The target is a TusA family sulfurtransferase from Thiohalophilus sp.

Target sequence: MSDTNKVIDARDTFCPGPLMELITHMKQAEVGETLELLSTDEGSGNDVPEWVNKVGHELVSSEKIDGVWHIFIRKMK

Starting antibody Fv, with heavy (HC) and light (LC) chains each numbered sequentially: VH: EVQLVESGGGLVQPGGSLRLSCAASGFTVSSYAMSWVRQAPGKGLEWVSVITTSGRTSYADSVKGRFTISRHNSKNTLYLQMNSLRAEDTAVYYCARGIVHDSVWGQGTTVTVSS VL: DIVMTQSPSFLSASVGDRVTITCRASQGIGLYLAWYQQKPGKAPKLLIYAADDLRSGVPSRFSGSGSGTEFTLTISSLQPEDFATYYCQQLGINLKYTFGQGTKLEIK

All structures and binding changes described here are computational predictions, with no laboratory measurement behind them.

The first mutant carries LC L33V, at a CDR-L1 position with no stable target contact. The calculation is indifferent, and the starting design remains the reference. Valine makes no stable contact either, although HC H101 now meets target L19.

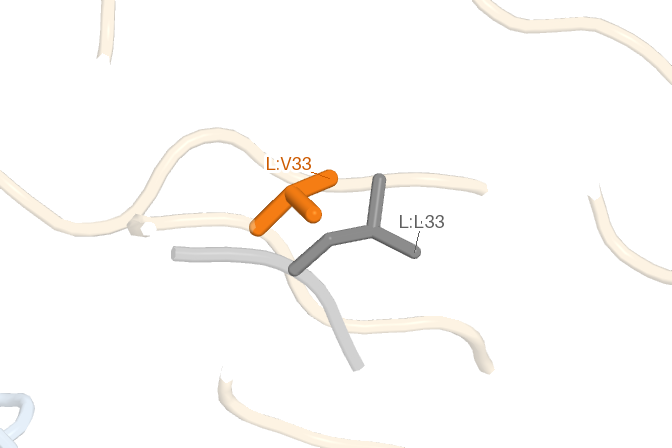
LC L33V, with no target residue near enough to draw; close-ups show old side chains in gray, new ones in orange and target residues in blue. Throughout, dashed lines are the polar contacts of just the one model drawn; the text goes by what most predictions agree on, which may be fewer bonds.

HC H101F is combined with LC L33K. The CDR-H3 histidine hydrogen-bonds to target D47, while LC L33 lies off the interface. The pair is favored by the calculation and becomes the reference. The pose shifts, and HC F101 settles against target L19, E50, W51 and K54, whereas LC K33 makes no stable contact. HC Y32 gains a hydrogen bond to target E50 and HC D102 a salt bridge to target K54, while bonds to target D12 and E42 disappear. The phenyl ring plausibly suits the leucine, tryptophan and aliphatic stems around it, but this mutant cannot separate the two changes.

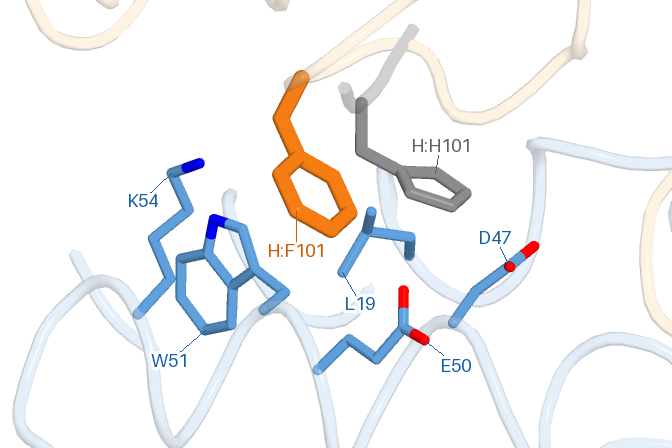
HC H101F with target L19, D47, E50, W51 and K54, the old binder overlaid on the new pose.

HC Y32D replaces the CDR-H1 tyrosine bonded to target E50. The calculation shows no clear preference, so the reference stands. The aspartate gives up that bond and sits near the like-charged target D47, suggesting that the position is tolerant.

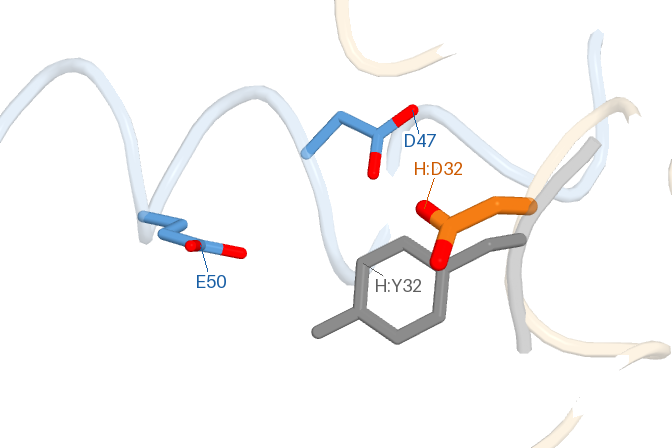
HC Y32D with target D47 and E50.

In CDR-H3, HC I99H and HC F101H are made together. The isoleucine only grazes target D47 and E50, and the phenylalanine covers target L19, E50, W51 and K54. This mutant is disfavored and set aside. HC H99 hydrogen-bonds to target D47, but HC H101 retains only target W51 and K54. The new bond may not repay the lost nonpolar contact.

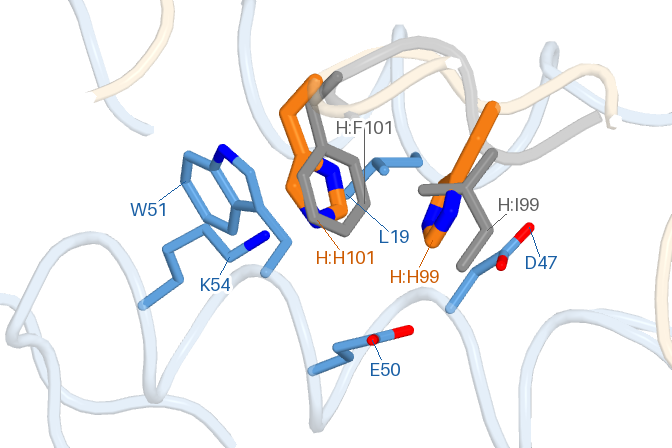
HC I99H and F101H with target L19, D47, E50, W51 and K54.

LC L95M alters the CDR-L3 leucine resting against target F14. The calculation rates it level with the reference, which is kept. Methionine preserves the contact, so either nonpolar side chain appears adequate.

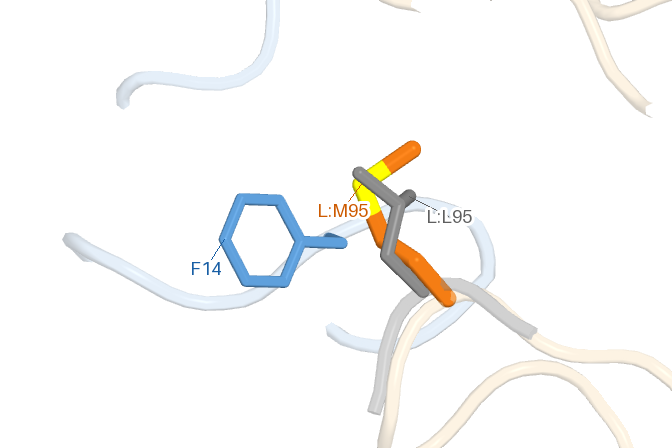
LC L95M with target F14.

LC S56G removes a CDR-L2 side chain that brushes target K54. The calculation disfavors it, and serine stays. Glycine has no stable contact, and HC D102 now lies near the like-charged target E50. That repulsion or a looser loop could account for the result.

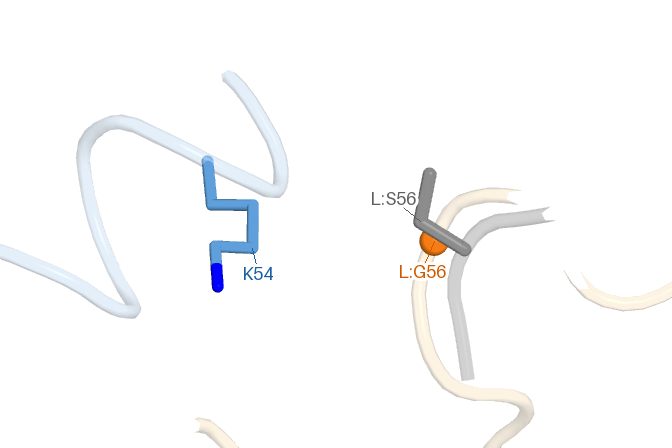
LC S56G with target K54.

LC L91V shortens the CDR-L3 leucine that lies against target P16. The outcome is neutral, and the change is not retained. Valine hardly reaches the proline, and hydrogen bonds from LC Y32 to target E21 and from LC Y97 to the target C15 backbone are lost. LC Y32 gains contact with target P16, perhaps compensating.

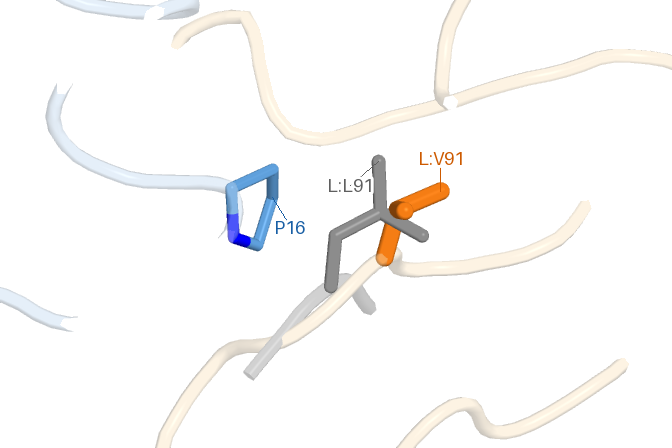
LC L91V with target P16.

LC L91I puts an isomer in place of that same leucine beside target P16. Neither favored nor disfavored, it leaves the reference as it is. Isoleucine keeps the contact, and the exact shape of this nonpolar side chain seems to matter little.

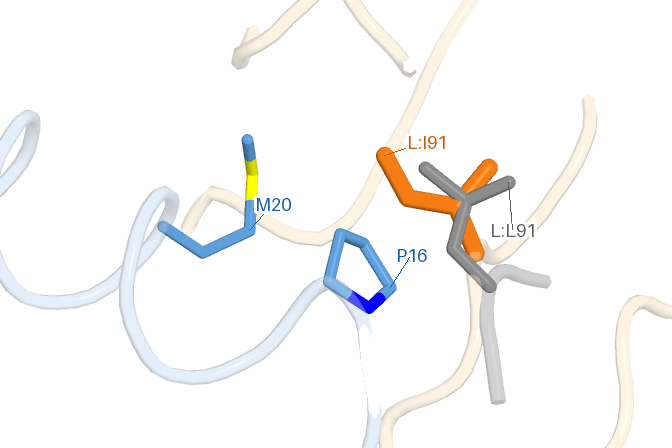
LC L91I with target P16 and M20.

HC I99P changes the isoleucine at the fringe of target D47 and E50. The calculation favors this mutant, making it the new reference. Proline sits more closely against target D47. Since it offers no hydrogen bond, the likely benefit is a snugger fit or a stiffer CDR-H3 backbone.

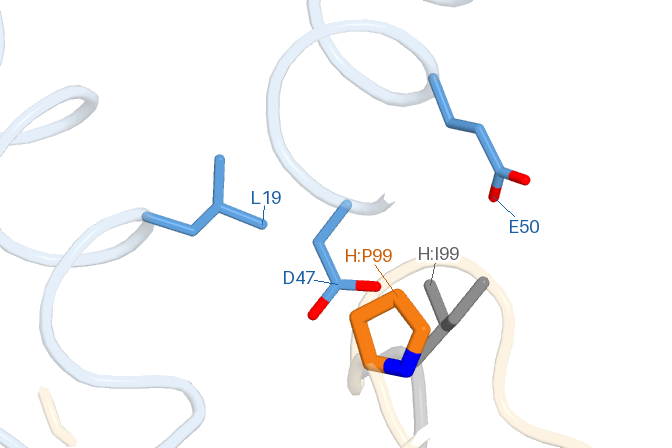
HC I99P with target L19, D47 and E50.

HC F101H, now on its own, replaces the ring lying across target L19, E50, W51 and K54. It is disfavored by the calculation, and phenylalanine stays. Histidine contacts target D47 and hydrogen-bonds to target E50, leaving target L19, W51 and K54. HC Y32 and T53 lose their bonds to target E50 and G43, and HC D102 approaches the like-charged target D47. This isolated change supports a preference for nonpolar contact at HC 101.

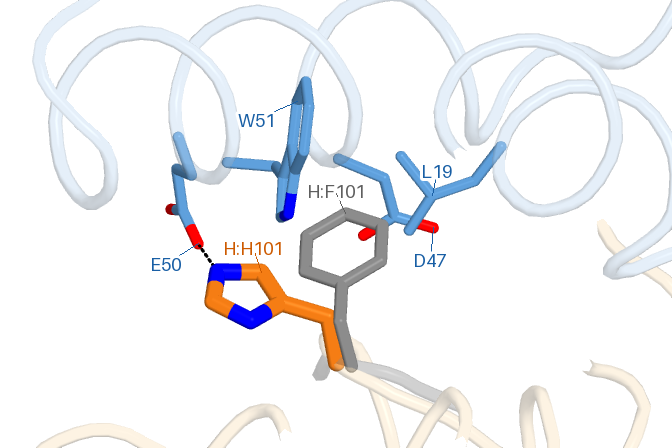
HC F101H with target L19, D47, E50 and W51, the old binder overlaid on the new pose.

HC R56G is paired with LC Y97W. The CDR-H2 arginine leans on target F14, and the CDR-L3 tyrosine hydrogen-bonds to the target C15 backbone. The calculation strongly disfavors the pair, which is dropped. No reliable binding mode emerges, so new contacts cannot be assigned. Disturbing two holds on one target loop may be too costly.

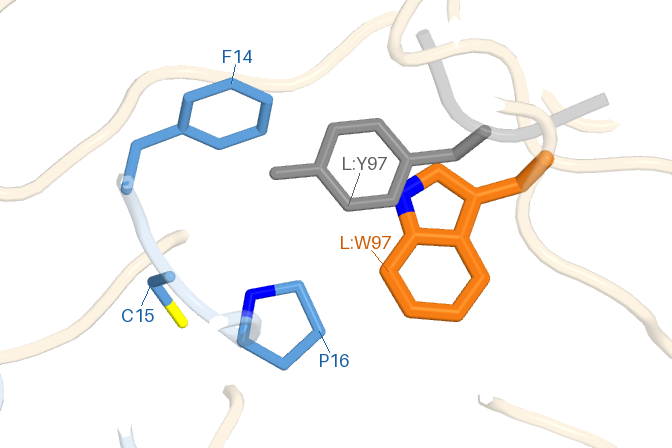
LC Y97W with target F14, C15 and P16.

The next mutant combines HC V29F, at a CDR-H1 position without stable contact, and HC P99V, at the proline against target D47. The calculation prefers the reference. HC F29 stays off the target, while HC V99 meets target C15 and P16 instead. HC Y32 loses its bond to target E50, and LC D53 its salt bridge to target K27. Losing the proline's constraint is a plausible cause, though HC V29F may contribute.

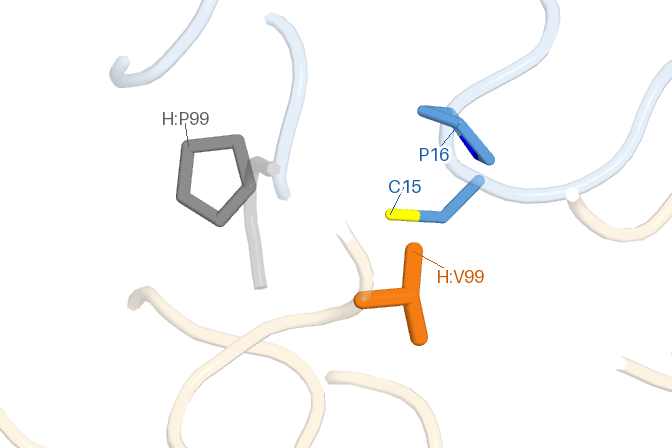
HC P99V with target C15 and P16, the old binder overlaid on the new pose.

HC T52I, at a CDR-H2 position with no stable contact in the reference, accompanies LC Y97W, which removes the hydroxyl bonded to target C15. The calculation registers little difference, and neither change is adopted. HC I52 reaches target C15, while LC W97 skims target C15 and P16. LC Y32 trades bonds to target G17 and E21 for contact with target P16. Tryptophan can evidently be accommodated, which casts suspicion on HC R56G in the earlier pairing.

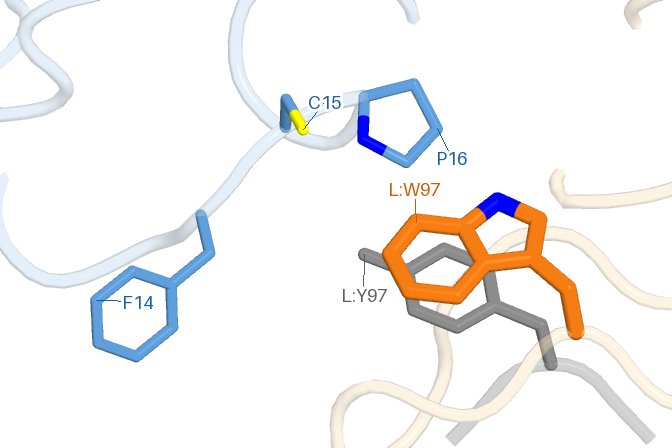
LC Y97W, from the mutant with HC T52I, beside target F14, C15 and P16.

HC G98L is combined with LC Y97W. The CDR-H3 glycine has no stable contact, and the tyrosine again starts from its bond to target C15. Favored by the calculation, this pair becomes the reference. HC L98 stays off the target and LC W97 touches target C15 and P16 only lightly, but HC V100 gains target L19 and M20. LC Y32 again exchanges its bonds for contact with target P16. The leucine may brace CDR-H3 indirectly, although it is never tested without the tryptophan.

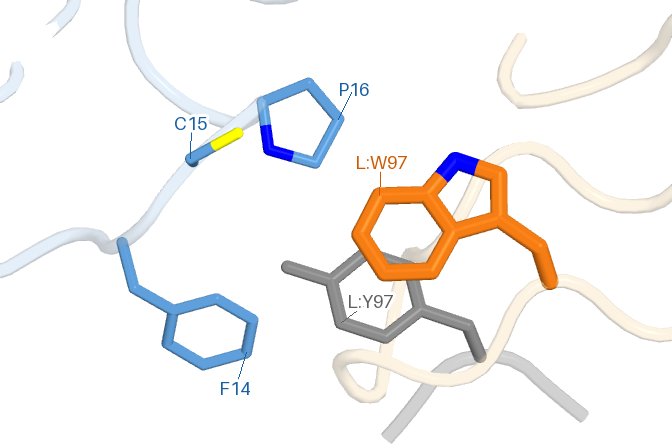
LC Y97W, from the mutant with HC G98L, beside target F14, C15 and P16.

HC F101K substitutes lysine for the ring against target L19, E50, W51 and K54. It is strongly disfavored and discarded. The complex can no longer be modelled with confidence. Despite the acidic residues nearby, a flexible cation is probably a poor match for target L19 and W51, and target K54 may repel it.

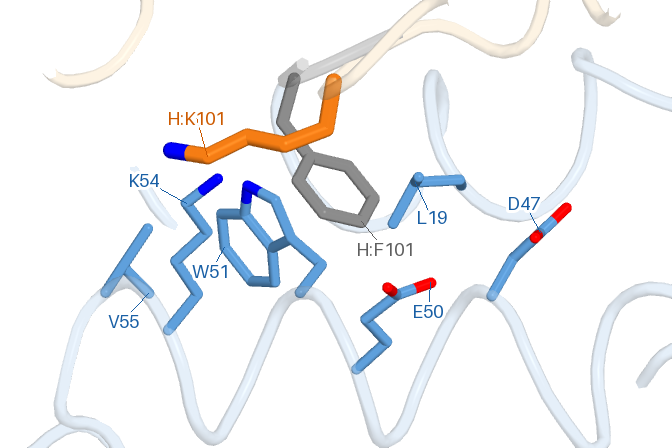
HC F101K with target L19, D47, E50, W51, K54 and V55.

LC A50G and LC W97V shrink two lightly engaged residues: the CDR-L2 alanine near target M20, I23 and K27, and the tryptophan near target C15 and P16. The calculation disfavors them by a wide margin, and the reference holds. LC G50 only grazes target M20, LC V97 has no stable contact, and HC S31 and T53 lose their bonds to target N46 and G43. The small direct losses hardly explain the result, so one or both residues may support the surrounding loops.

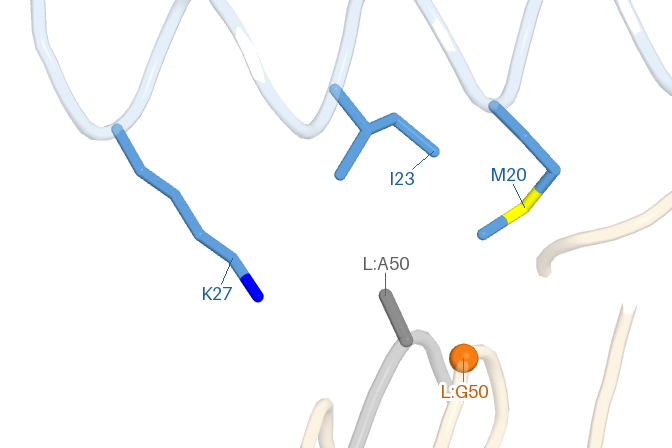
LC A50G with target M20, I23 and K27.

HC Y32N replaces the tyrosine that rests on target E50 and hydrogen-bonds to it. The calculation finds the two comparable, leaving the reference unchanged. Asparagine bonds to target N46 instead, and HC R97 forms a salt bridge with target E50, possibly offsetting the loss.

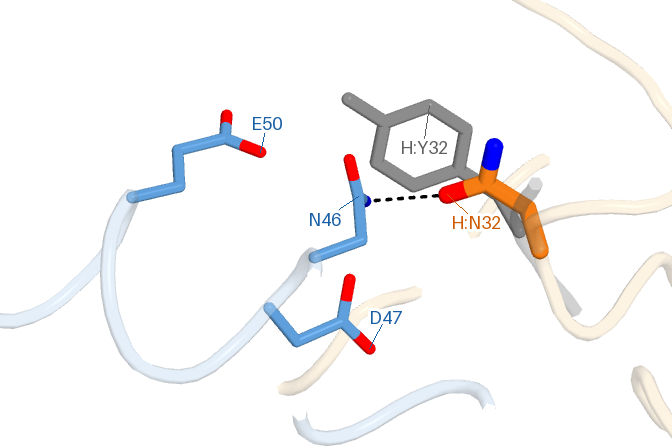
HC Y32N with target N46, D47 and E50.

The best design carries HC G98L, I99P and H101F with LC L33K and Y97W. It has a confidently modelled interface and is strongly favored over the start by the calculation.

Final sequence: VH: EVQLVESGGGLVQPGGSLRLSCAASGFTVSSYAMSWVRQAPGKGLEWVSVITTSGRTSYADSVKGRFTISRHNSKNTLYLQMNSLRAEDTAVYYCARLPVFDSVWGQGTTVTVSS VL: DIVMTQSPSFLSASVGDRVTITCRASQGIGLYKAWYQQKPGKAPKLLIYAADDLRSGVPSRFSGSGSGTEFTLTISSLQPEDFATYYCQQLGINLKWTFGQGTKLEIK

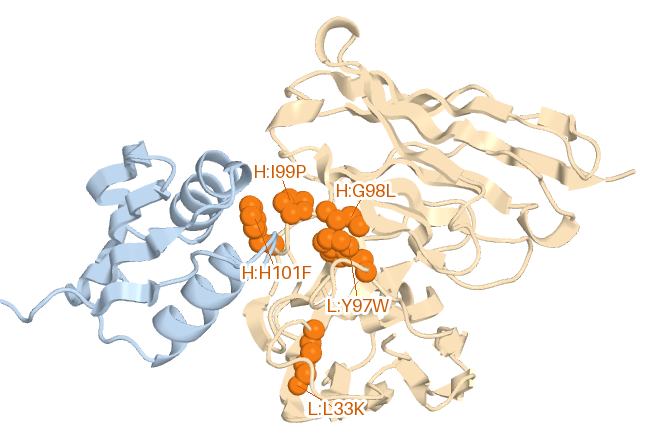
The final complex, with the target in pale blue, the binder in pale orange and side chains that differ from the start as orange spheres.

For this target, the predictions favor a nonpolar center built around CDR-H3. The clearest preference is for phenylalanine at HC 101, against target L19, E50, W51 and K54, followed by proline at HC 99 beside target D47. HC V100 and LC Y32 cover target P16 and M20, LC Y49 meets target I23 and W51, and leucine or methionine at LC 95 serves target F14.

Around this center, the model places acidic residues opposite the target's lysines, HC D102 at target K54 and LC D52 and D53 at target K27. HC S31 and T53 hydrogen-bond to target N46 and G43. These contacts are not tested by substitution, whereas HC 32 accepts several polar residues and LC 91 several aliphatic ones. The predictions favor keeping HC L98 with an aromatic residue at LC 97. They argue against histidine or lysine at HC 101, against glycine at LC 56 and, on the weaker evidence of paired changes, against trimming HC R56, LC A50 or LC W97.